The surface that the binder covers on its target, an anti-sigma factor antagonist, is formed by helices and their adjoining loops. It mixes nonpolar side chains with glycines and several polar or charged residues.

Target sequence: MDHTMFTYEAREQTLVIHLPKELDHHNCRNLKSDTDLLLDENYINRIVFDFTHTSFMDSSGIGVLLSRYKQMAASRGKVAYYGAGAQVRRILEMGGMNRLIQGYDDRESALKG

Starting design, a 66-residue minibinder: PPYPPGLTADEIDDRWLDRLDALFREYRRAVARGEDPDEAFEDMLEAIADSFDDFMEALREARANQ

Co-folded model of the target and the binder:
Amino acid sequence: MDHTMFTYEAREQTLVIHLPKELDHHNCRNLKSDTDLLLDENYINRIVFDFTHTSFMDSSGIGVLLSRYKQMAASRGKVAYYGAGAQVRRILEMGGMNRLIQGYDDRESALKG
Amino acid sequence: PPYPPGLTADEIDDRWLDRLDALFREYRRAVARGEDPDEAFEDMLEAIADSFDDFMEALREARANQ
Repeated sequence: MDHTMFTYEAREQTLVIHLPKELDHHNCRNLKSDTDLLLDENYINRIVFDFTHTSFMDSSGIGVLLSRYKQMAASRGKVAYYGAGAQVRRILEMGGMNRLIQGYDDRESALKG
Repeated sequence: PPYPPGLTADEIDDRWLDRLDALFREYRRAVARGEDPDEAFEDMLEAIADSFDDFMEALREARANQ
């Protein structure tokens, strides 16, 4: 798997979004429509972003997290992430996302939190 | 001022994301010019942190005026 595209896993009221190697304007353009469709088709009260294979992100990545946070907050759902490496974690911290979204070391912790 | 009075929360969000995009572009340009990548990255992070403080204050003021 070369990790160039988003993949999605919807089960047990959770949508897991497996993020690609880099988040940028090119690969983020369809994320909103893809996730809107999945949220319409499934009862989802938690979105979890998987950063395990992500080595970098720009403002598009922060925009995606903020957009999904706002959507889930409107329905009292939750947003979390796991697996962020050092560089992505610093971007998330300095971009303020850790004040809005809880980060975890691994998938199991993020799914239980 | 980056957030003039009277903006909605959505408009404030959009301005913040535009600012972040400009900061990431400046980082890439600095590296392309041959500046130290680690130093350019740290400069970008500091500017992002500063921008986030302005953003949160703007959101707080927008809520207070609703």

All structures and outcomes here come from computation, and none has been measured. Each round mutates the best design so far, initially the starting design, and is compared with it.

## Round 1

Is any binding penalty predicted from L to W at binder position 45?

Prediction: Yes, a penalty. The mutation puts a bulky ring on the second helix, but neither version settles reliably on the target, so contacts cannot explain the loss. L45 stays.

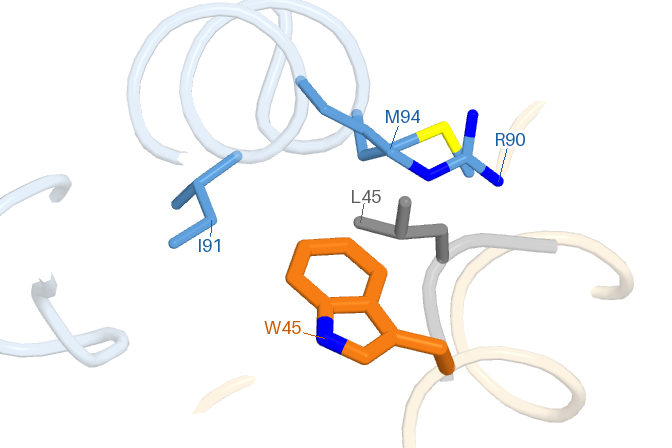
L to W at position 45 with target R90, I91 and M94, the old side chain in gray, the new in orange and target residues in blue. Throughout, dashed lines are the polar contacts of just the one model drawn; the text goes by what most predictions agree on, which may be fewer bonds.

## Round 2

Does A to V at binder position 49 damage the modelled interface?

Prediction: Yes, binding is expected to suffer. Both placements are uncertain, although valine's branched side chain may suit the second helix less well than alanine. A49 stays.

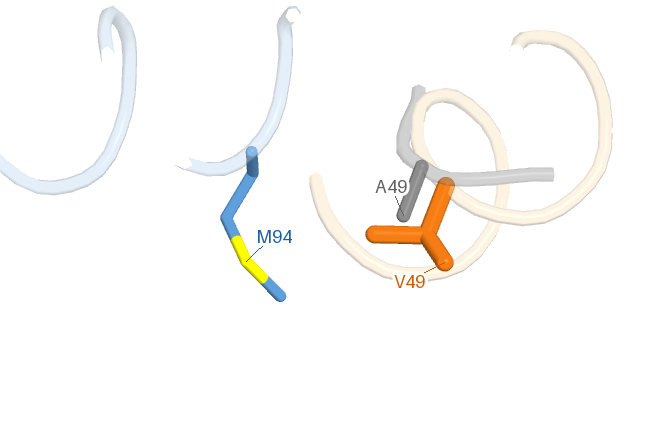
A to V at position 49, with target M94.

## Round 3

If the binder carries L to Y at position 20, does predicted binding get stronger?

Prediction: No, it is predicted to weaken instead. Tyrosine adds bulk and a hydroxyl to the first helix, but without a dependable pose for either version, the cause is unclear. L20 stays.

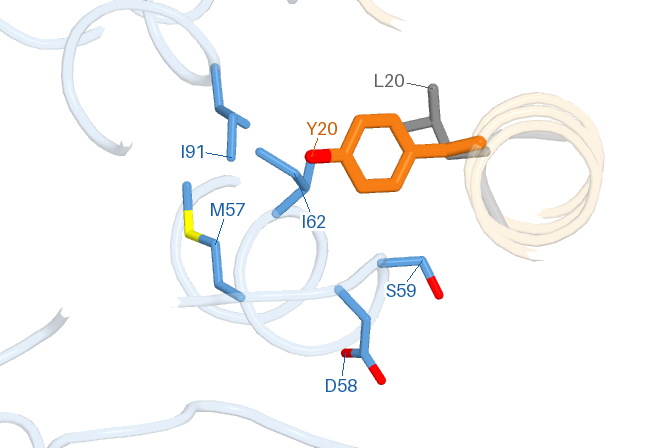
L to Y at position 20, with target M57, D58, S59, I62 and I91.

## Round 4

True or false: together, D to E at position 13, L to I at position 17 and R to W at position 28 change predicted binding very little?

Prediction: False; computed binding deteriorates. All three lie on the binder's first helix. Neither design has a trustworthy placement, and no single mutation can be blamed. None is kept.

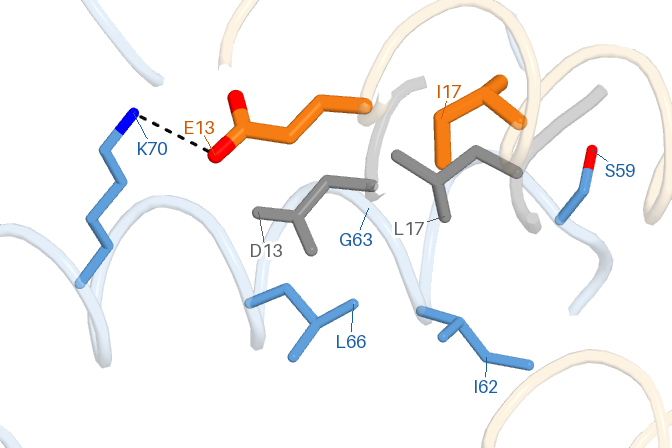
L to I at position 17 and D to E at position 13, with target S59, I62, G63, L66 and K70.

## Round 5

What happens to predicted affinity with F to Y at binder position 24?

Prediction: Modelled affinity falls. Burying a new hydroxyl on this first-helix ring could be costly, but both poses are too uncertain to tell. The starting design remains the best so far.

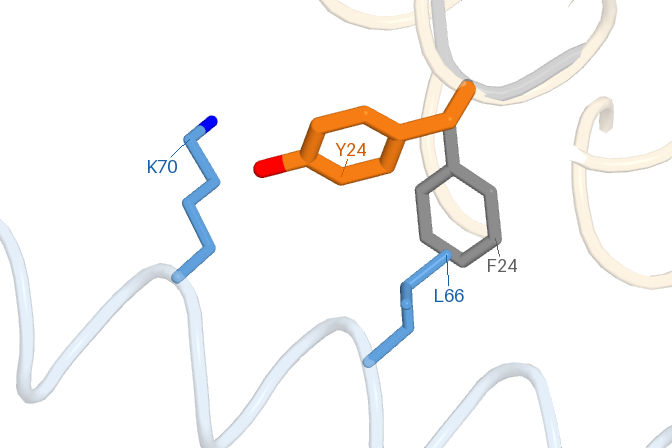
F to Y at position 24, with the old binder laid onto the new pose and target L66 and K70 drawn.

## Round 6

What does D to E at binder position 53 do to predicted binding?

Prediction: It enhances computed binding. The binder, previously hard to place, now adopts a defined pose, with E53 on its second helix grazing target R99. Glutamate keeps the negative charge, reaches farther and favors helices more than aspartate, which may matter more than this faint contact. E53 is carried forward.

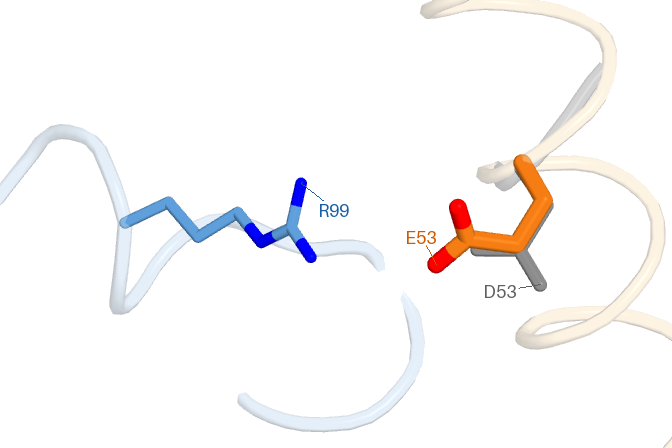
D to E at position 53, with target R99.

## Round 7

Is any binding penalty predicted from F to W at binder position 52?

Prediction: None; it is a large predicted bonus. Both rings, projecting from the second helix, rest against target G95, G96 and R99. Since the partners are unchanged, the gain plausibly comes from tryptophan's broader face covering more of the backbone that the glycines leave exposed. W52 is carried forward.

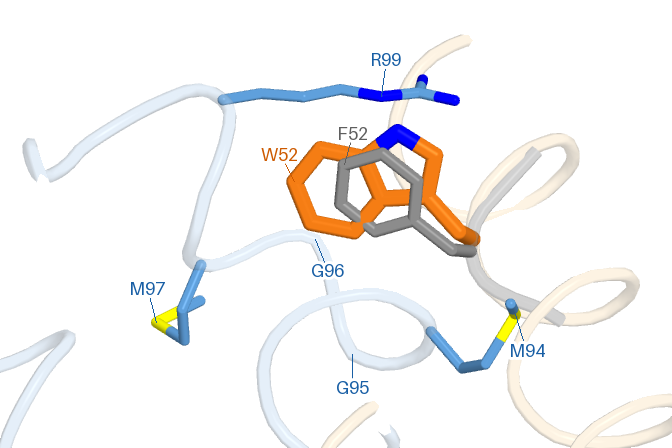
F to W at position 52, with target G95, G96, R99 and their neighbors.

## Round 8

Does I to L at binder position 48 damage the modelled interface?

Prediction: No, binding is expected to benefit greatly. Either side chain on the second helix contacts target M94. Binder A49, however, trades its packing against M94 for a hydrogen bond between their backbones, while binder W16 and W52 lose their packing against target G95. Leucine branches farther from the backbone and may let the helix seat better. L48 is carried forward.

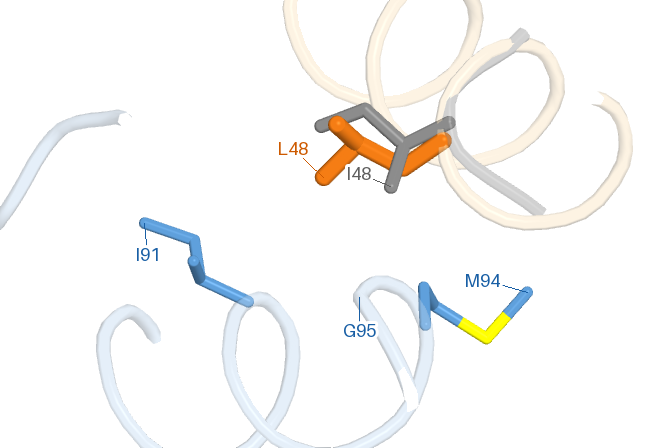
I to L at position 48, with target I91, M94 and G95.

## Round 9

If the binder carries W to F at position 16, A to G at position 49 and W to F at position 52, does predicted binding get stronger?

Prediction: No, it is predicted to weaken sharply. On the first helix, W16 lies against target I62 and L66, whereas F16 only brushes I62 and G95. Binder position 52 exchanges target L100 for G95. Binder G49 keeps the backbone hydrogen bond to target M94, and binder E53 gains a salt bridge to target R99. Smaller rings and a more flexible helix may outweigh that gain. All three mutations are dropped.

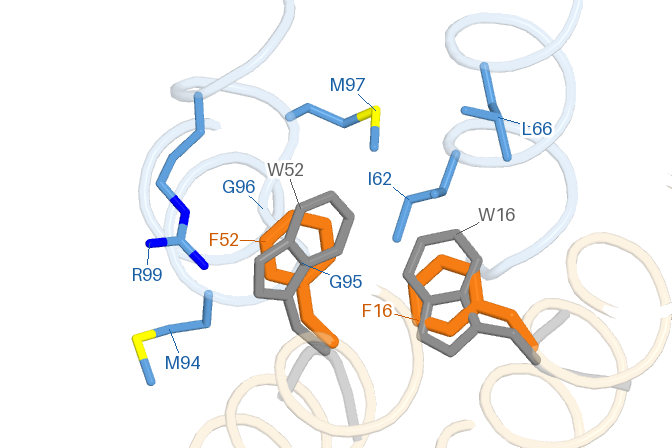
W to F at positions 16 and 52, with target residues including I62, L66, G95, G96 and R99.

## Round 10

True or false: L to M at binder position 48 changes predicted binding very little?

Prediction: False; computed binding deteriorates. Both side chains meet target M94, so contacts alone do not explain this. With isoleucine also trailing leucine, shape probably matters beyond being nonpolar. L48 stays.

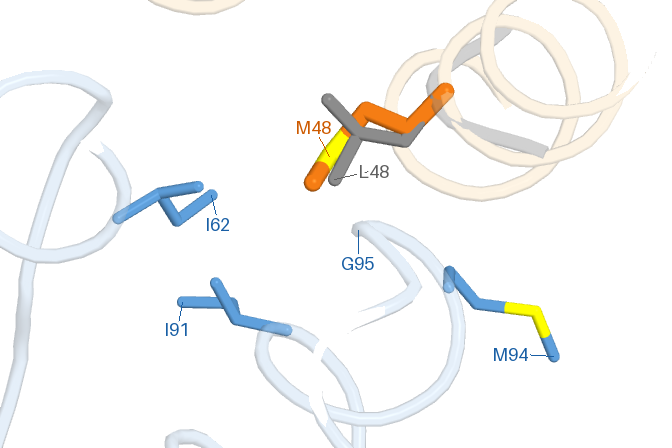
L to M at position 48, with target I62, I91, M94 and G95.

## Round 11

What happens to predicted affinity with R to N at binder position 28?

Prediction: Modelled affinity falls. R28, on the first helix, forms a salt bridge with target D58. Short, neutral asparagine makes no lasting target contact, so the lost charge pair is the likely cause. R28 stays.

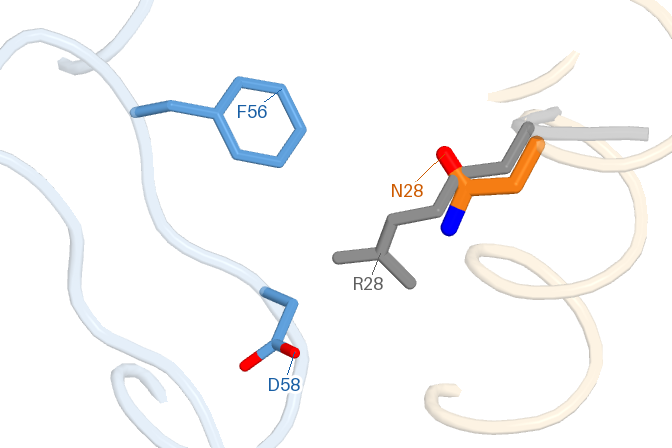
R to N at position 28, with target F56 and D58.

## Round 12

What does D to N at binder position 10 do to predicted binding?

Prediction: It leaves computed binding about the same. The salt bridge from this first-helix position to target K70 gives way to a glancing contact, suggesting that this charge pair contributes little. D10 stays.

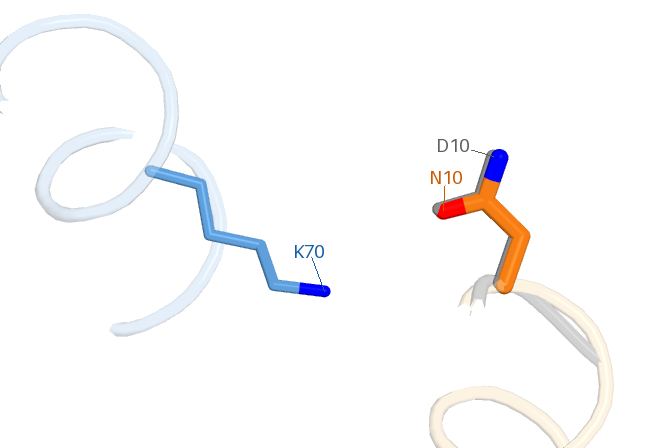
D to N at position 10, with target K70.

## Round 13

Is any binding penalty predicted from R to E at binder position 28?

Prediction: Yes, a large predicted penalty. Arginine pairs with target D58, but with glutamate the binder can no longer be placed reliably. Repulsion between like charges would explain why this is worse than neutral asparagine. R28 stays.

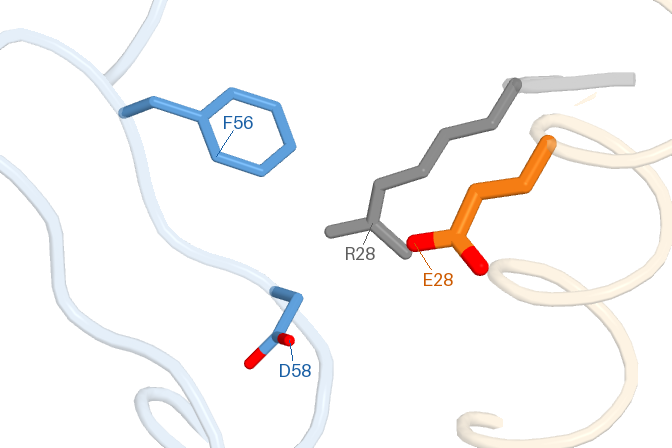
R to E at position 28, with target F56 and D58.

## Round 14

Do W to F at position 16, A to G at position 22 and W to F at position 52 together damage the binder's modelled interface?

Prediction: Yes, binding is expected to suffer greatly. Binder F16 only skims target I62, L66 and G95, whereas W16 sits against the first two. Binder position 52 again swaps target L100 for G95. Position 22, on the first helix, makes no consistent target contact either way. The parallel with round 9 points toward the lost tryptophans, although both rounds also put glycine in a helix. None is kept.

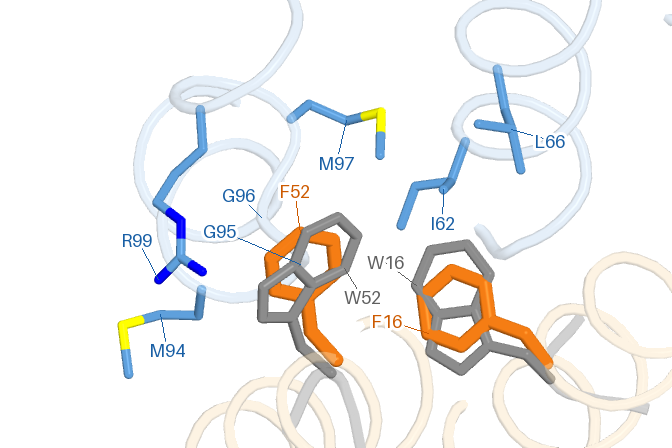
W to F at positions 16 and 52, with target residues including I62, L66, G95, G96 and R99.

## Round 15

If the binder carries D to K at position 21, F to I at position 41 and L to I at position 48, does predicted binding get stronger?

Prediction: No, it is predicted to weaken sharply. Beforehand, D21 on the first helix hydrogen-bonds to target S59, F41 on the second covers target Q87 and I91, and L48 meets target M94. Afterward, no reliable pose remains. Undoing round 8 probably contributes, but the other mutations' shares are unknown. All three are dropped.

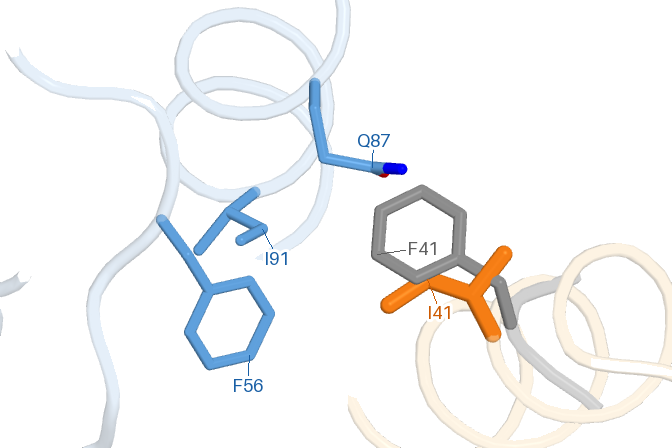
F to I at position 41, with target F56, Q87 and I91.

## Round 16

True or false: together, A to E at position 9, L to I at position 23 and F to R at position 55 change predicted binding very little?

Prediction: False; computed binding improves. None of the old residues touches the target consistently. On the binder's first helix, E9 now grazes target K70 and I23 still has no regular partner; on the second, R55 brushes target L66. Elsewhere, binder F24 gains packing against target I62, and binder M44 and L48 against target I91. The helices may seat more snugly, but no single mutation can be credited. All three are carried forward.

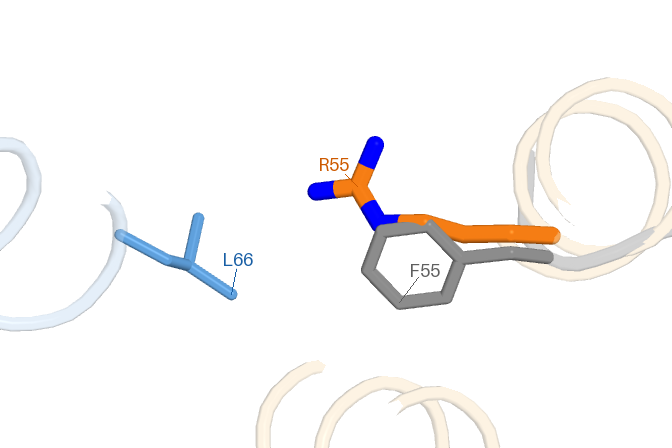
F to R at position 55, with target L66.

## The design and its interface

The overall best design comes from round 16 and is predicted to bind far better than the start. It carries E9, I23, L48, W52, E53 and R55.

Final sequence: PPYPPGLTEDEIDDRWLDRLDAIFREYRRAVARGEDPDEAFEDMLEALADSWEDRMEALREARANQ

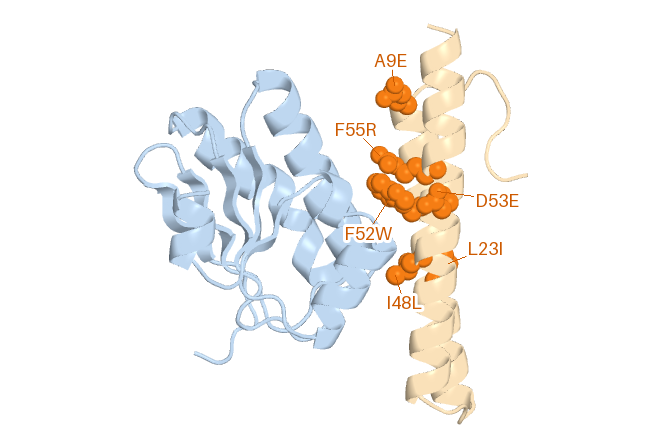
The whole final complex, with the target pale blue, the binder pale orange and side chains that differ from the start as orange spheres.

The predictions favor a nonpolar face spread across two binder helices. On the first, W16, L17, L20, F24 and Y27 cover the target patch around F56, I62, G63 and L66. On the second, F41, M44, L45 and L48 gather around target I91 and M94, and A49 supplies a backbone hydrogen bond. The largest single gains support leucine at binder position 48 and a broad tryptophan ring at 52, against target G96, R99 and L100.

Around this face, binder D10 and D13 pair with target K70, binder D21 with target S59, and binder E42 with target R90, though position 10 tolerates neutral asparagine. The predictions also favor glutamate at binder position 53 and arginine at 28, although the bridge to target D58 is not among the final design's contacts.

They disfavor isoleucine or methionine at binder position 48, losing or especially reversing the charge at 28, and shrinking both tryptophans while adding a helical glycine. On the less certain evidence of the starting design, they also argue against tyrosine at 20 or 24, tryptophan at 45 and valine at 49.